The starting design was a 112-residue nanobody modelled against a MarR family transcriptional regulator from Thermoprotei. All structures and binding outcomes here were computed, not measured.

Target sequence: MSREERIVIDYFIKNLSVGEILAVKELRLLHRLEDPTRIIDTLIRKGLLEKGAGCISLSRRVRDIISKRDKL

Starting nanobody: EVQLVESGGGLVQAGGSLRLSCVASGITDDSLLMAWYRQPPGNERDWVATILGSYTYYADSVKGRFTVSRDNAKNTLYLQMNSLEPEDTATYYCWDHVGNIWGQGTLVTVSS

The predicted pose of the binder on its target:
Amino acid sequence: MSREERIVIDYFIKNLSVGEILAVKELRLLHRLEDPTRIIDTLIRKGLLEKGAGCISLSRRVRDIISKRDKL
Amino acid sequence: EVQLVESGGGLVQAGGSLRLSCVASGITDDSLLMAWYRQPPGNERDWVATILGSYTYYADSVKGRFTVSRDNAKNTLYLQMNSLEPEDTATYYCWDHVGNIWGQGTLVTVSS
């Protein structure tokens, strides 16, 4: 498991929907990631994050799991 | 490619403790989302606990008694079960989001 991937996923657990520009800036500056965009793209491909309307958020599947809505 | 193997089940008296292990092999570096489920005899499979990144989530029935954790160096997911009760009797399954796969299960029997 990538340490950088964990940092990014934890960021979006705490900040459920964030503008892409702000998210990349905060991940780079406050969380010291060299290339947050690459990690975000990786997590989108894995189905953990999604993009929409200039924002990045946890995917719907993940949000359902952490809200206890995924009963299966 | 990914394989999950649960272990650590057995027979234990009520009030006792067990630690279950789930060893993941194959392409496991992506396993940010894993979970434990259980299937009591004659019943449907129920969610027990989830680990996502650094965060953990628990079903109300096990909150305060069970702890899920992960050892990234060993690619192993753990379930520490304390204060076990007869209703915890079930086959416990590990699940991994990346492969959407389950292990074979490990049986936990709690006697009074």
């Amino acid at each position: 498991m990538s340490r950088e991937e964990r940092i990014v996923i934890d960021y979006f657990i705490k900040n459920l929907s964030v503008g892409e520009i702000l998210a990349v800036k905060e991940l780079r500056l406050l969380h010291r990631l060299e290339d947050p965009t690459r990690i975000i793209d990786t997590l989108i491909r894995k189905g953990l994050l999604e993009k929409g309307a200039g924002c990045i958020s946890l995917s719907r599947r993940v949000r359902d799991i952490i809200s206890k809505r995924d009963k299966l | 490619e990914v394989q999950l193997v649960e272990s650590g089940g057995g027979l234990v008296q009520a009030g006792g403790s067990l630690r279950l292990s789930c060893v993941a092999s194959g392409i496991t570096d992506d396993s940010l989302l894993m979970a434990w489920y259980r299937q009591p005899p004659g019943n449907e499979r129920d969610w027990v606990a989830t680990i996502l990144g650094s965060y953990t989530y628990y079903a109300d029935s096990v909150k305060g008694r069970f702890t899920v954790s992960r050892d990234n160096a060993k690619n192993t997911l753990y379930l520490q079960m304390n204060s076990l009760e007869p209703e915890d009797t079930a086959t416990y399954y590990c699940w991994d989001h990346v492969g959407n796969i389950w292990g074979q299960g490990t049986l936990v029997t709690v006697s009074s």

With each chain numbered sequentially, the nanobody's CDR1 lay against target Met1, Leu48 and the helix bearing Arg6 and Ile9. CDR2 followed that helix past Asp10 and Ile13 and also reached Ile65 and Ile66. CDR3 sat beside target Lys46 and Leu48, while framework residues met Met1, Lys68 and Leu72.

## Trial 1: positions 32 and 97

Proline went in place of CDR1's Leu32, which touched target Met1, Glu5, Arg6, Ile9 and Leu48, and phenylalanine in place of CDR3's His97, which touched Leu48 and hydrogen-bonded to the Lys46 backbone. The variant was predicted to bind far better and became the working design. Pro32 kept Met1, Ile9 and Leu48, while Phe97 spread across Gly47, Leu48, Arg61, Val62 and Ile65. Covering that largely hydrophobic patch plausibly helped, though this trial could not separate the edits.

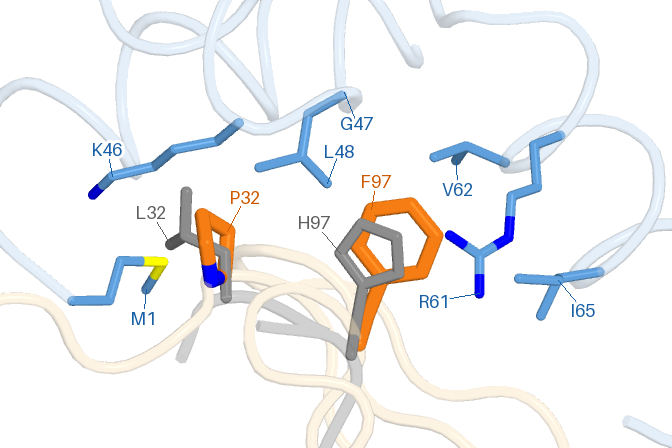
Pro32 and Phe97 near target Met1, Leu48, Val62 and Ile65, with old side chains gray, new ones orange and target residues blue. Here and below, any dashes link polar atoms that lie close in one sampled model; the text counts only contacts that most of the models share.

## Trial 2: position 97

Aspartate went in place of Phe97, the ring covering target Leu48, Val62 and Ile65. Predicted binding was sharply reduced, and the edit was dropped. No reliable pose emerged, but burying a carboxylate among those side chains would probably be costly, even with Arg61 nearby.

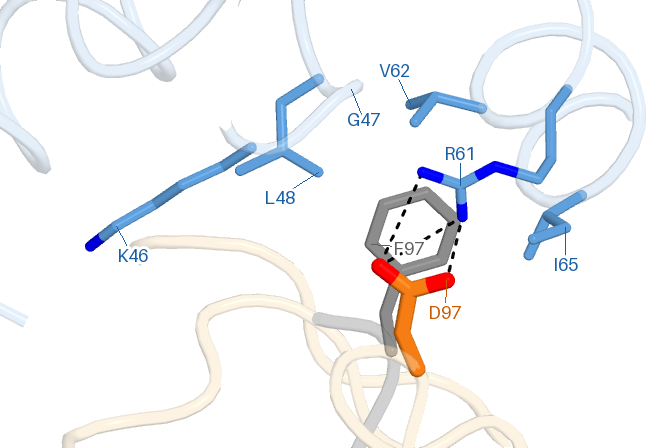
Aspartate at 97, with target Leu48, Arg61, Val62 and Ile65.

## Trial 3: position 53

Alanine went in place of CDR2's Gly53, which only grazed target Met1, Arg6, Ile9 and Asp10. The modelled interface improved, and Ala53 joined the working design. Its methyl group rested against Arg6 and Ile9, apparently filling a small gap, although binder Asp29 lost a salt bridge to Lys46.

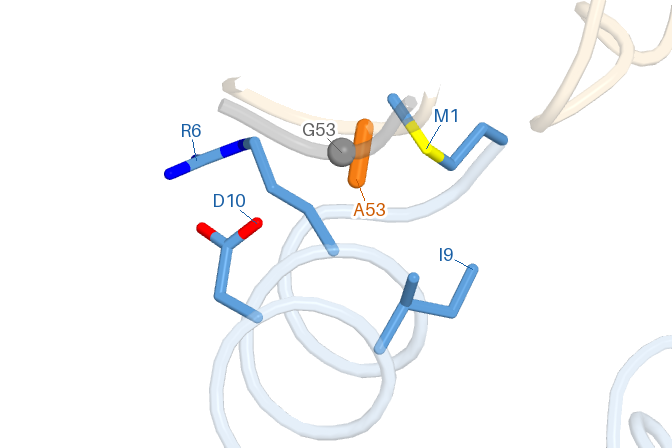
Alanine at 53, with target Met1, Arg6, Ile9 and Asp10.

## Trial 4: position 52

Tyrosine was tried in place of Leu52, which lay against target Ile9 and Ile13. This was predicted to be strongly deleterious, so leucine stayed. The complex could not be modelled with confidence; perhaps the larger, rigid ring did not fit beside the isoleucines.

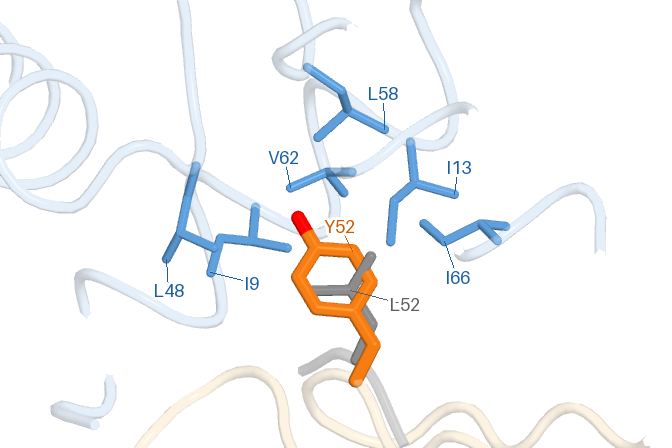
Tyrosine at 52, with target Ile9, Ile13, Val62 and Ile66.

## Trial 5: position 30

Leucine went in place of CDR1's Asp30, which touched target Met1 and shared a backbone hydrogen bond with it. The edit was predicted to be beneficial and was carried forward. Leu30 retained only the backbone bond, while binder Tyr37 and Trp102 picked up target Leu72. The local contacts did not explain the gain.

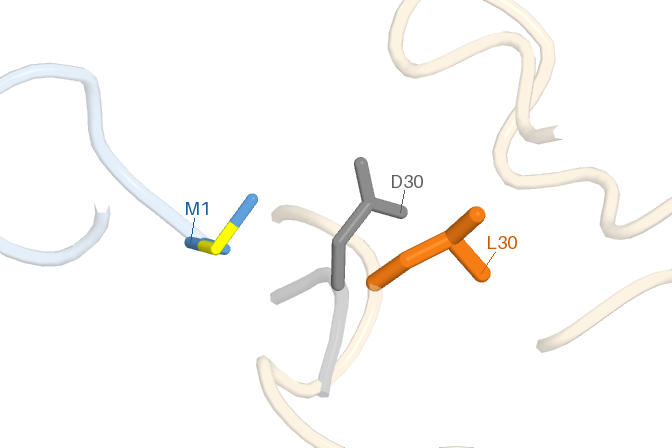
Leucine at 30, with target Met1.

## Trial 6: position 54

Alanine went in place of CDR2's Ser54, whose side chain and backbone both hydrogen-bonded to target Asp10. The modelled interface deteriorated markedly, and serine was retained. Ala54 hardly reached Asp10, and binder Ala53 lost Arg6. The hydroxyl therefore seemed to anchor this part of the loop.

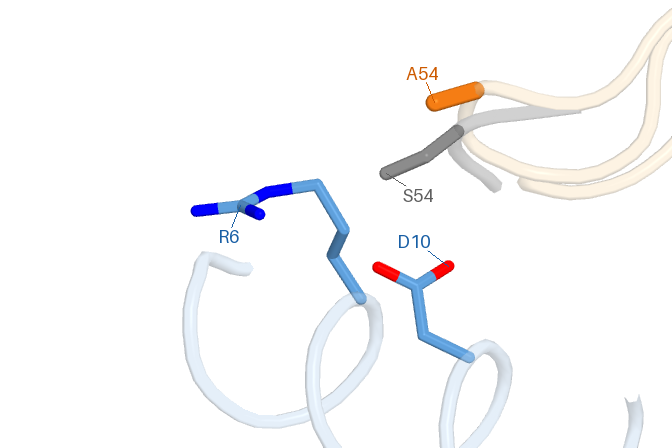
Alanine at 54, with target Arg6 and Asp10.

## Trial 7: positions 54 and 95

Glycine in place of Ser54, the partner of target Asp10, was paired with serine in place of CDR3's Trp95, which touched Ile65 and Leu72. The variant was predicted to bind far worse and was discarded. It yielded no trustworthy pose. Losing either the hydroxyl or the large hydrophobic ring could have been responsible.

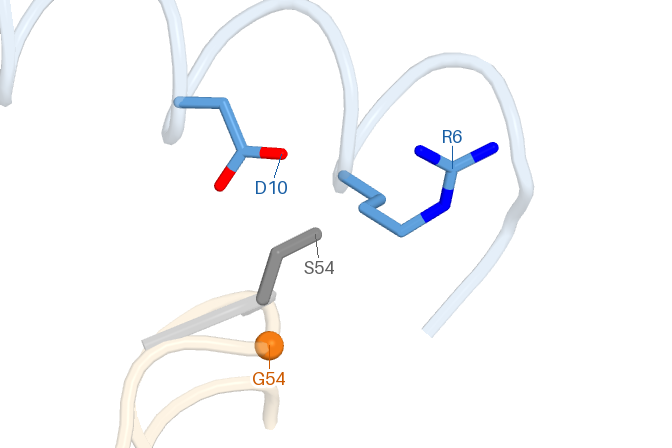
Glycine at 54, with the variant laid onto the earlier design's pose beside target Arg6 and Asp10.

## Trial 8: position 97

Arginine went in place of Phe97, which spanned target Gly47, Leu48, Arg61, Val62 and Ile65. Predicted binding was greatly reduced, so Phe97 stayed. Arg97 kept Ile65 and formed a salt bridge with Asp70, but abandoned Leu48 and Val62 and approached the similarly charged Arg61. The ion pair apparently could not repay the lost hydrophobic contact.

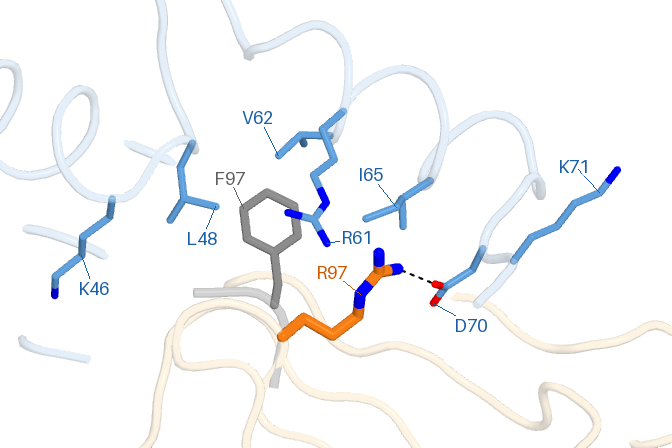
Arginine at 97, with target Leu48, Arg61, Ile65 and Asp70.

## Trial 9: positions 54 and 95

Tyrosine went in place of both Ser54, bonded to target Asp10, and Trp95, against Ile65 and Leu72. Together they were predicted to be strongly deleterious, and neither was kept. Tyr54 met Met1 and Arg6 instead of Asp10, while Tyr95 traded its hydrophobic partners for a hydrogen bond to Arg61. Either exchange might have hurt.

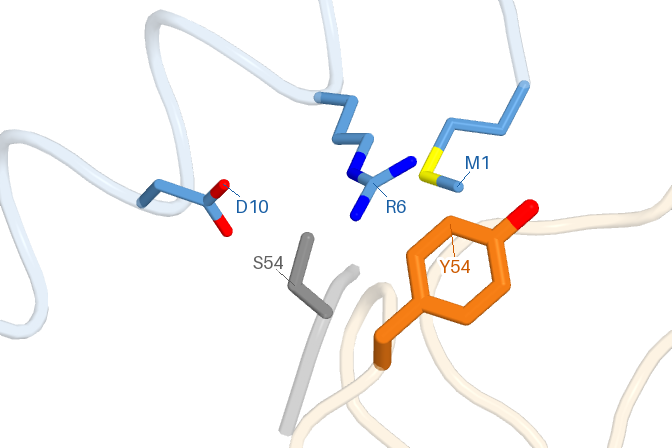
Tyrosine at 54, with target Met1, Arg6 and Asp10.

## Trial 10: positions 54 and 57

Arginine in place of Ser54, the hydrogen-bond donor to target Asp10, accompanied phenylalanine in place of Tyr57, which touched Ile66. The modelled interface deteriorated severely, and both edits were dropped. Phe57 still touched Ile66. Arg54 made a salt bridge with Asp10 but sat near the positive Arg6, making it the likelier cause, although it was not tested alone.

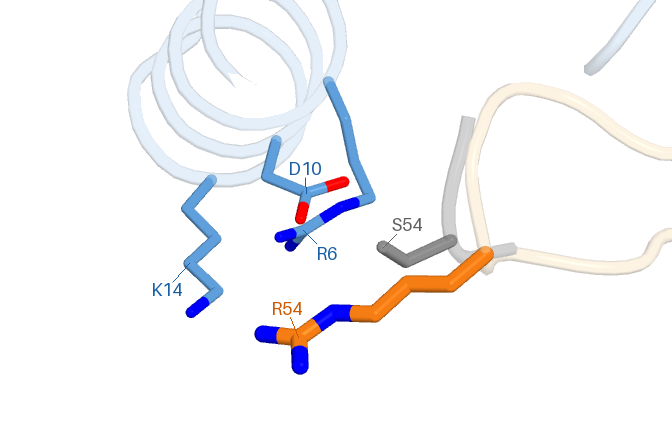
Arginine at 54, with target Arg6, Asp10 and Lys14.

## Trial 11: position 55

Histidine went in place of Tyr55, which lay along target Asp10, Ile13 and Lys14. Predicted binding was essentially unchanged, and the working design kept tyrosine. His55 held Asp10 and Ile13, lost Lys14 and added a hydrogen bond to Asp10, possibly an even trade.

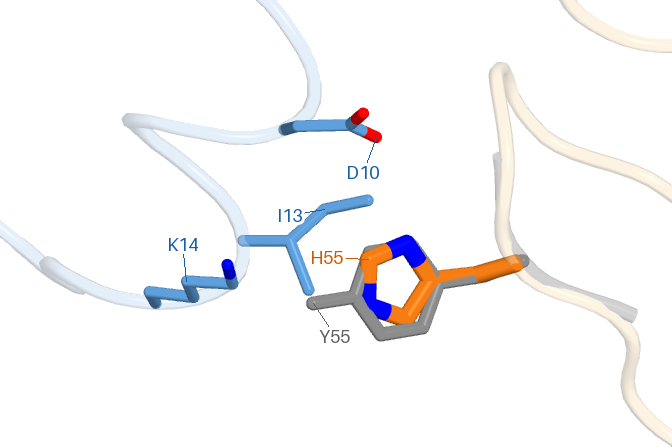
Histidine at 55, with target Asp10, Ile13 and Lys14.

## Trial 12: position 97

Histidine, the original residue, returned in place of Phe97 on the target's Leu48, Val62 and Ile65 patch. This variant was predicted to bind worse and was set aside. His97 touched only Arg61, and binder Leu33 lost Val62. With Pro32 still present, the comparison showed that phenylalanine itself contributed, probably by covering the patch better than a smaller, polar ring.

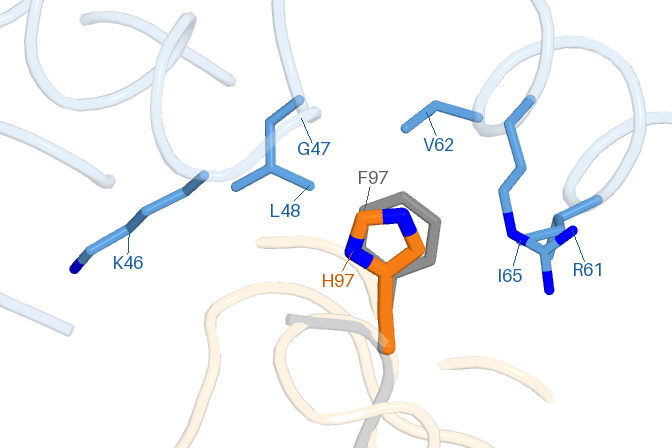
Histidine at 97, with target Leu48, Arg61, Val62 and Ile65.

## Trial 13: position 32

Tyrosine went in place of Pro32, which touched target Met1, Ile9 and Leu48. Predicted binding was reduced, so proline remained. Tyr32 kept those partners, reached Leu43 and Lys46 and hydrogen-bonded to Glu5, but binder Leu30 lost its backbone bond to Met1. Accommodating the ring may have shifted CDR1.

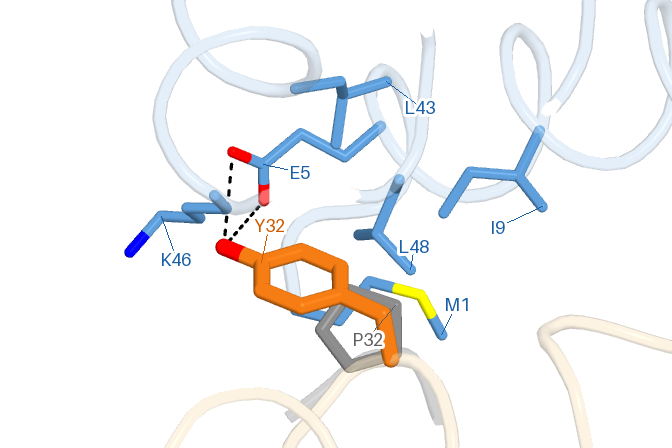
Tyrosine at 32, with target Met1, Glu5, Ile9, Leu43 and Leu48.

## Trial 14: positions 29 and 33

Tyrosine went in place of Asp29, which brushed target Met1 and Ser2, and valine in place of Leu33, which contacted Leu48 and Val62. The pair was predicted to bind much worse and was not adopted. Tyr29 settled against Met1 and Ser2, whereas Val33 only skimmed Leu48 and Ile65. Valine may have been too short, though the edits' effects were inseparable.

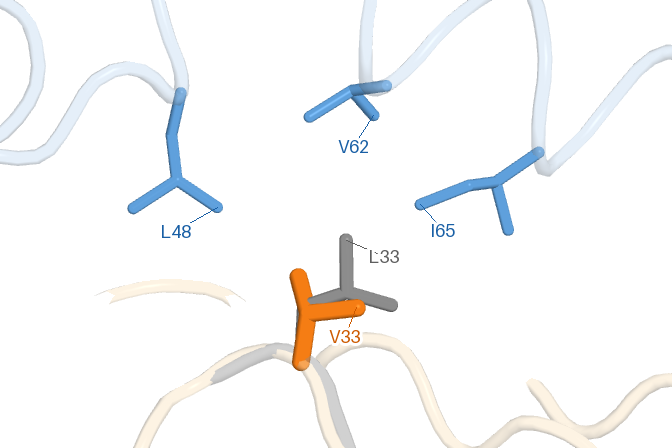
Valine at 33, with target Leu48, Val62 and Ile65.

## Trial 15: position 97

Glutamine went in place of Phe97, which lay over target Leu48, Val62 and Ile65. The edit was predicted to be highly deleterious and was dropped. Gln97 made only a backbone hydrogen bond to Arg61, while binder Leu33 lost Val62 and Trp95 lost Ile65. Even uncharged, a polar side chain seemed ill suited to this patch.

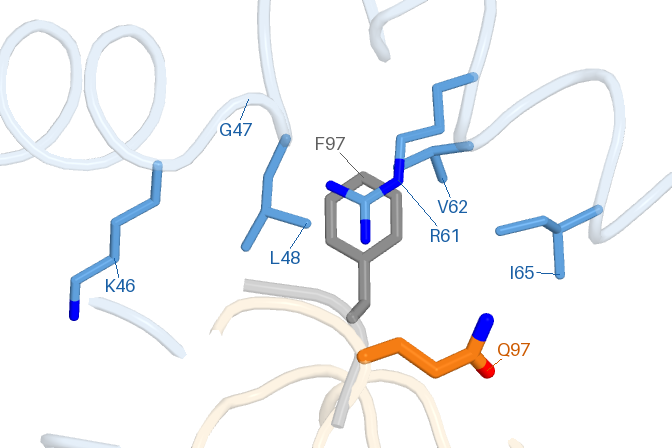
Glutamine at 97, with target Leu48, Arg61, Val62 and Ile65.

## Trial 16: position 54

Histidine was tried in place of Ser54, with its hydrogen bonds to target Asp10. The modelled interface deteriorated, and serine stayed. His54 leaned on Arg6 and gave up those bonds. Binder Tyr55 gained one to Asp10, perhaps explaining why the loss was milder than with alanine.

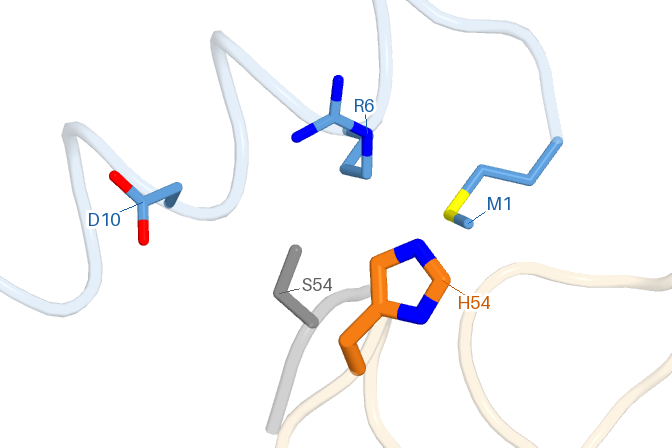
Histidine at 54, with target Met1, Arg6 and Asp10.

## Trial 17: position 33

Proline went in place of Leu33, the neighbour of target Leu48 and Val62. Predicted binding was steeply reduced, and the edit was discarded. Pro33 scarcely met Leu48 and Ile65, and binder Pro32 lost Ile9 and Leu48. Like valine, proline probably lacked leucine's reach, and it may also have distorted the backbone.

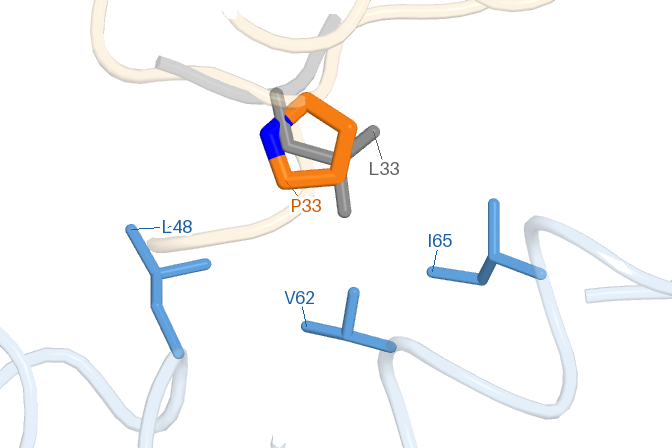
Proline at 33, with target Leu48, Val62 and Ile65.

## What the target wants

The best design was the one from trial 5, carrying Leu30, Pro32, Ala53 and Phe97. It had a confidently modelled interface and was predicted to bind far better than the start.

Final nanobody: EVQLVESGGGLVQAGGSLRLSCVASGITDLSPLMAWYRQPPGNERDWVATILASYTYYADSVKGRFTVSRDNAKNTLYLQMNSLEPEDTATYYCWDFVGNIWGQGTLVTVSS

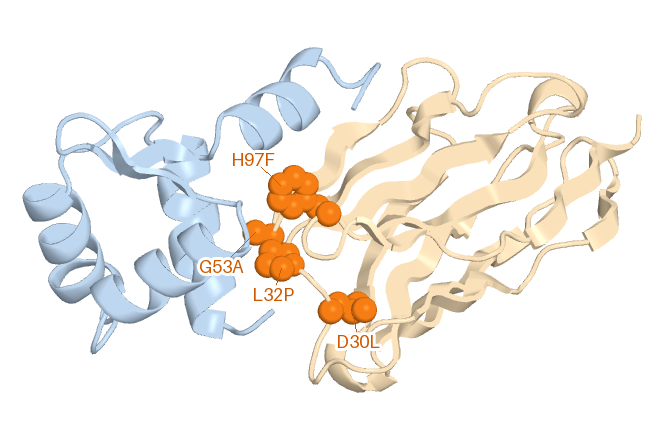
The whole final complex, target pale blue and binder pale orange, with side chains that differ from the start as orange spheres.

The predictions favored hydrophobic cover over target Leu48, Val62 and Ile65, supplied by phenylalanine at binder position 97 and leucine at 33. Trp95 adjoined this patch but was never edited alone. Along the target's Arg6 to Ile13 helix, they favored a close fit: alanine at 53, leucine at 52 and, especially, serine at 54 hydrogen-bonding to Asp10. Position 55 accepted tyrosine or histidine. Near Met1, leucine was preferred to aspartate at 30, and proline to tyrosine at 32.

The predictions argued against polar or charged residues at 97, shortening Leu33, tyrosine at 52 and replacing Ser54. New salt bridges or hydrogen bonds did not rescue variants that gave up the hydrophobic patch or the serine anchor.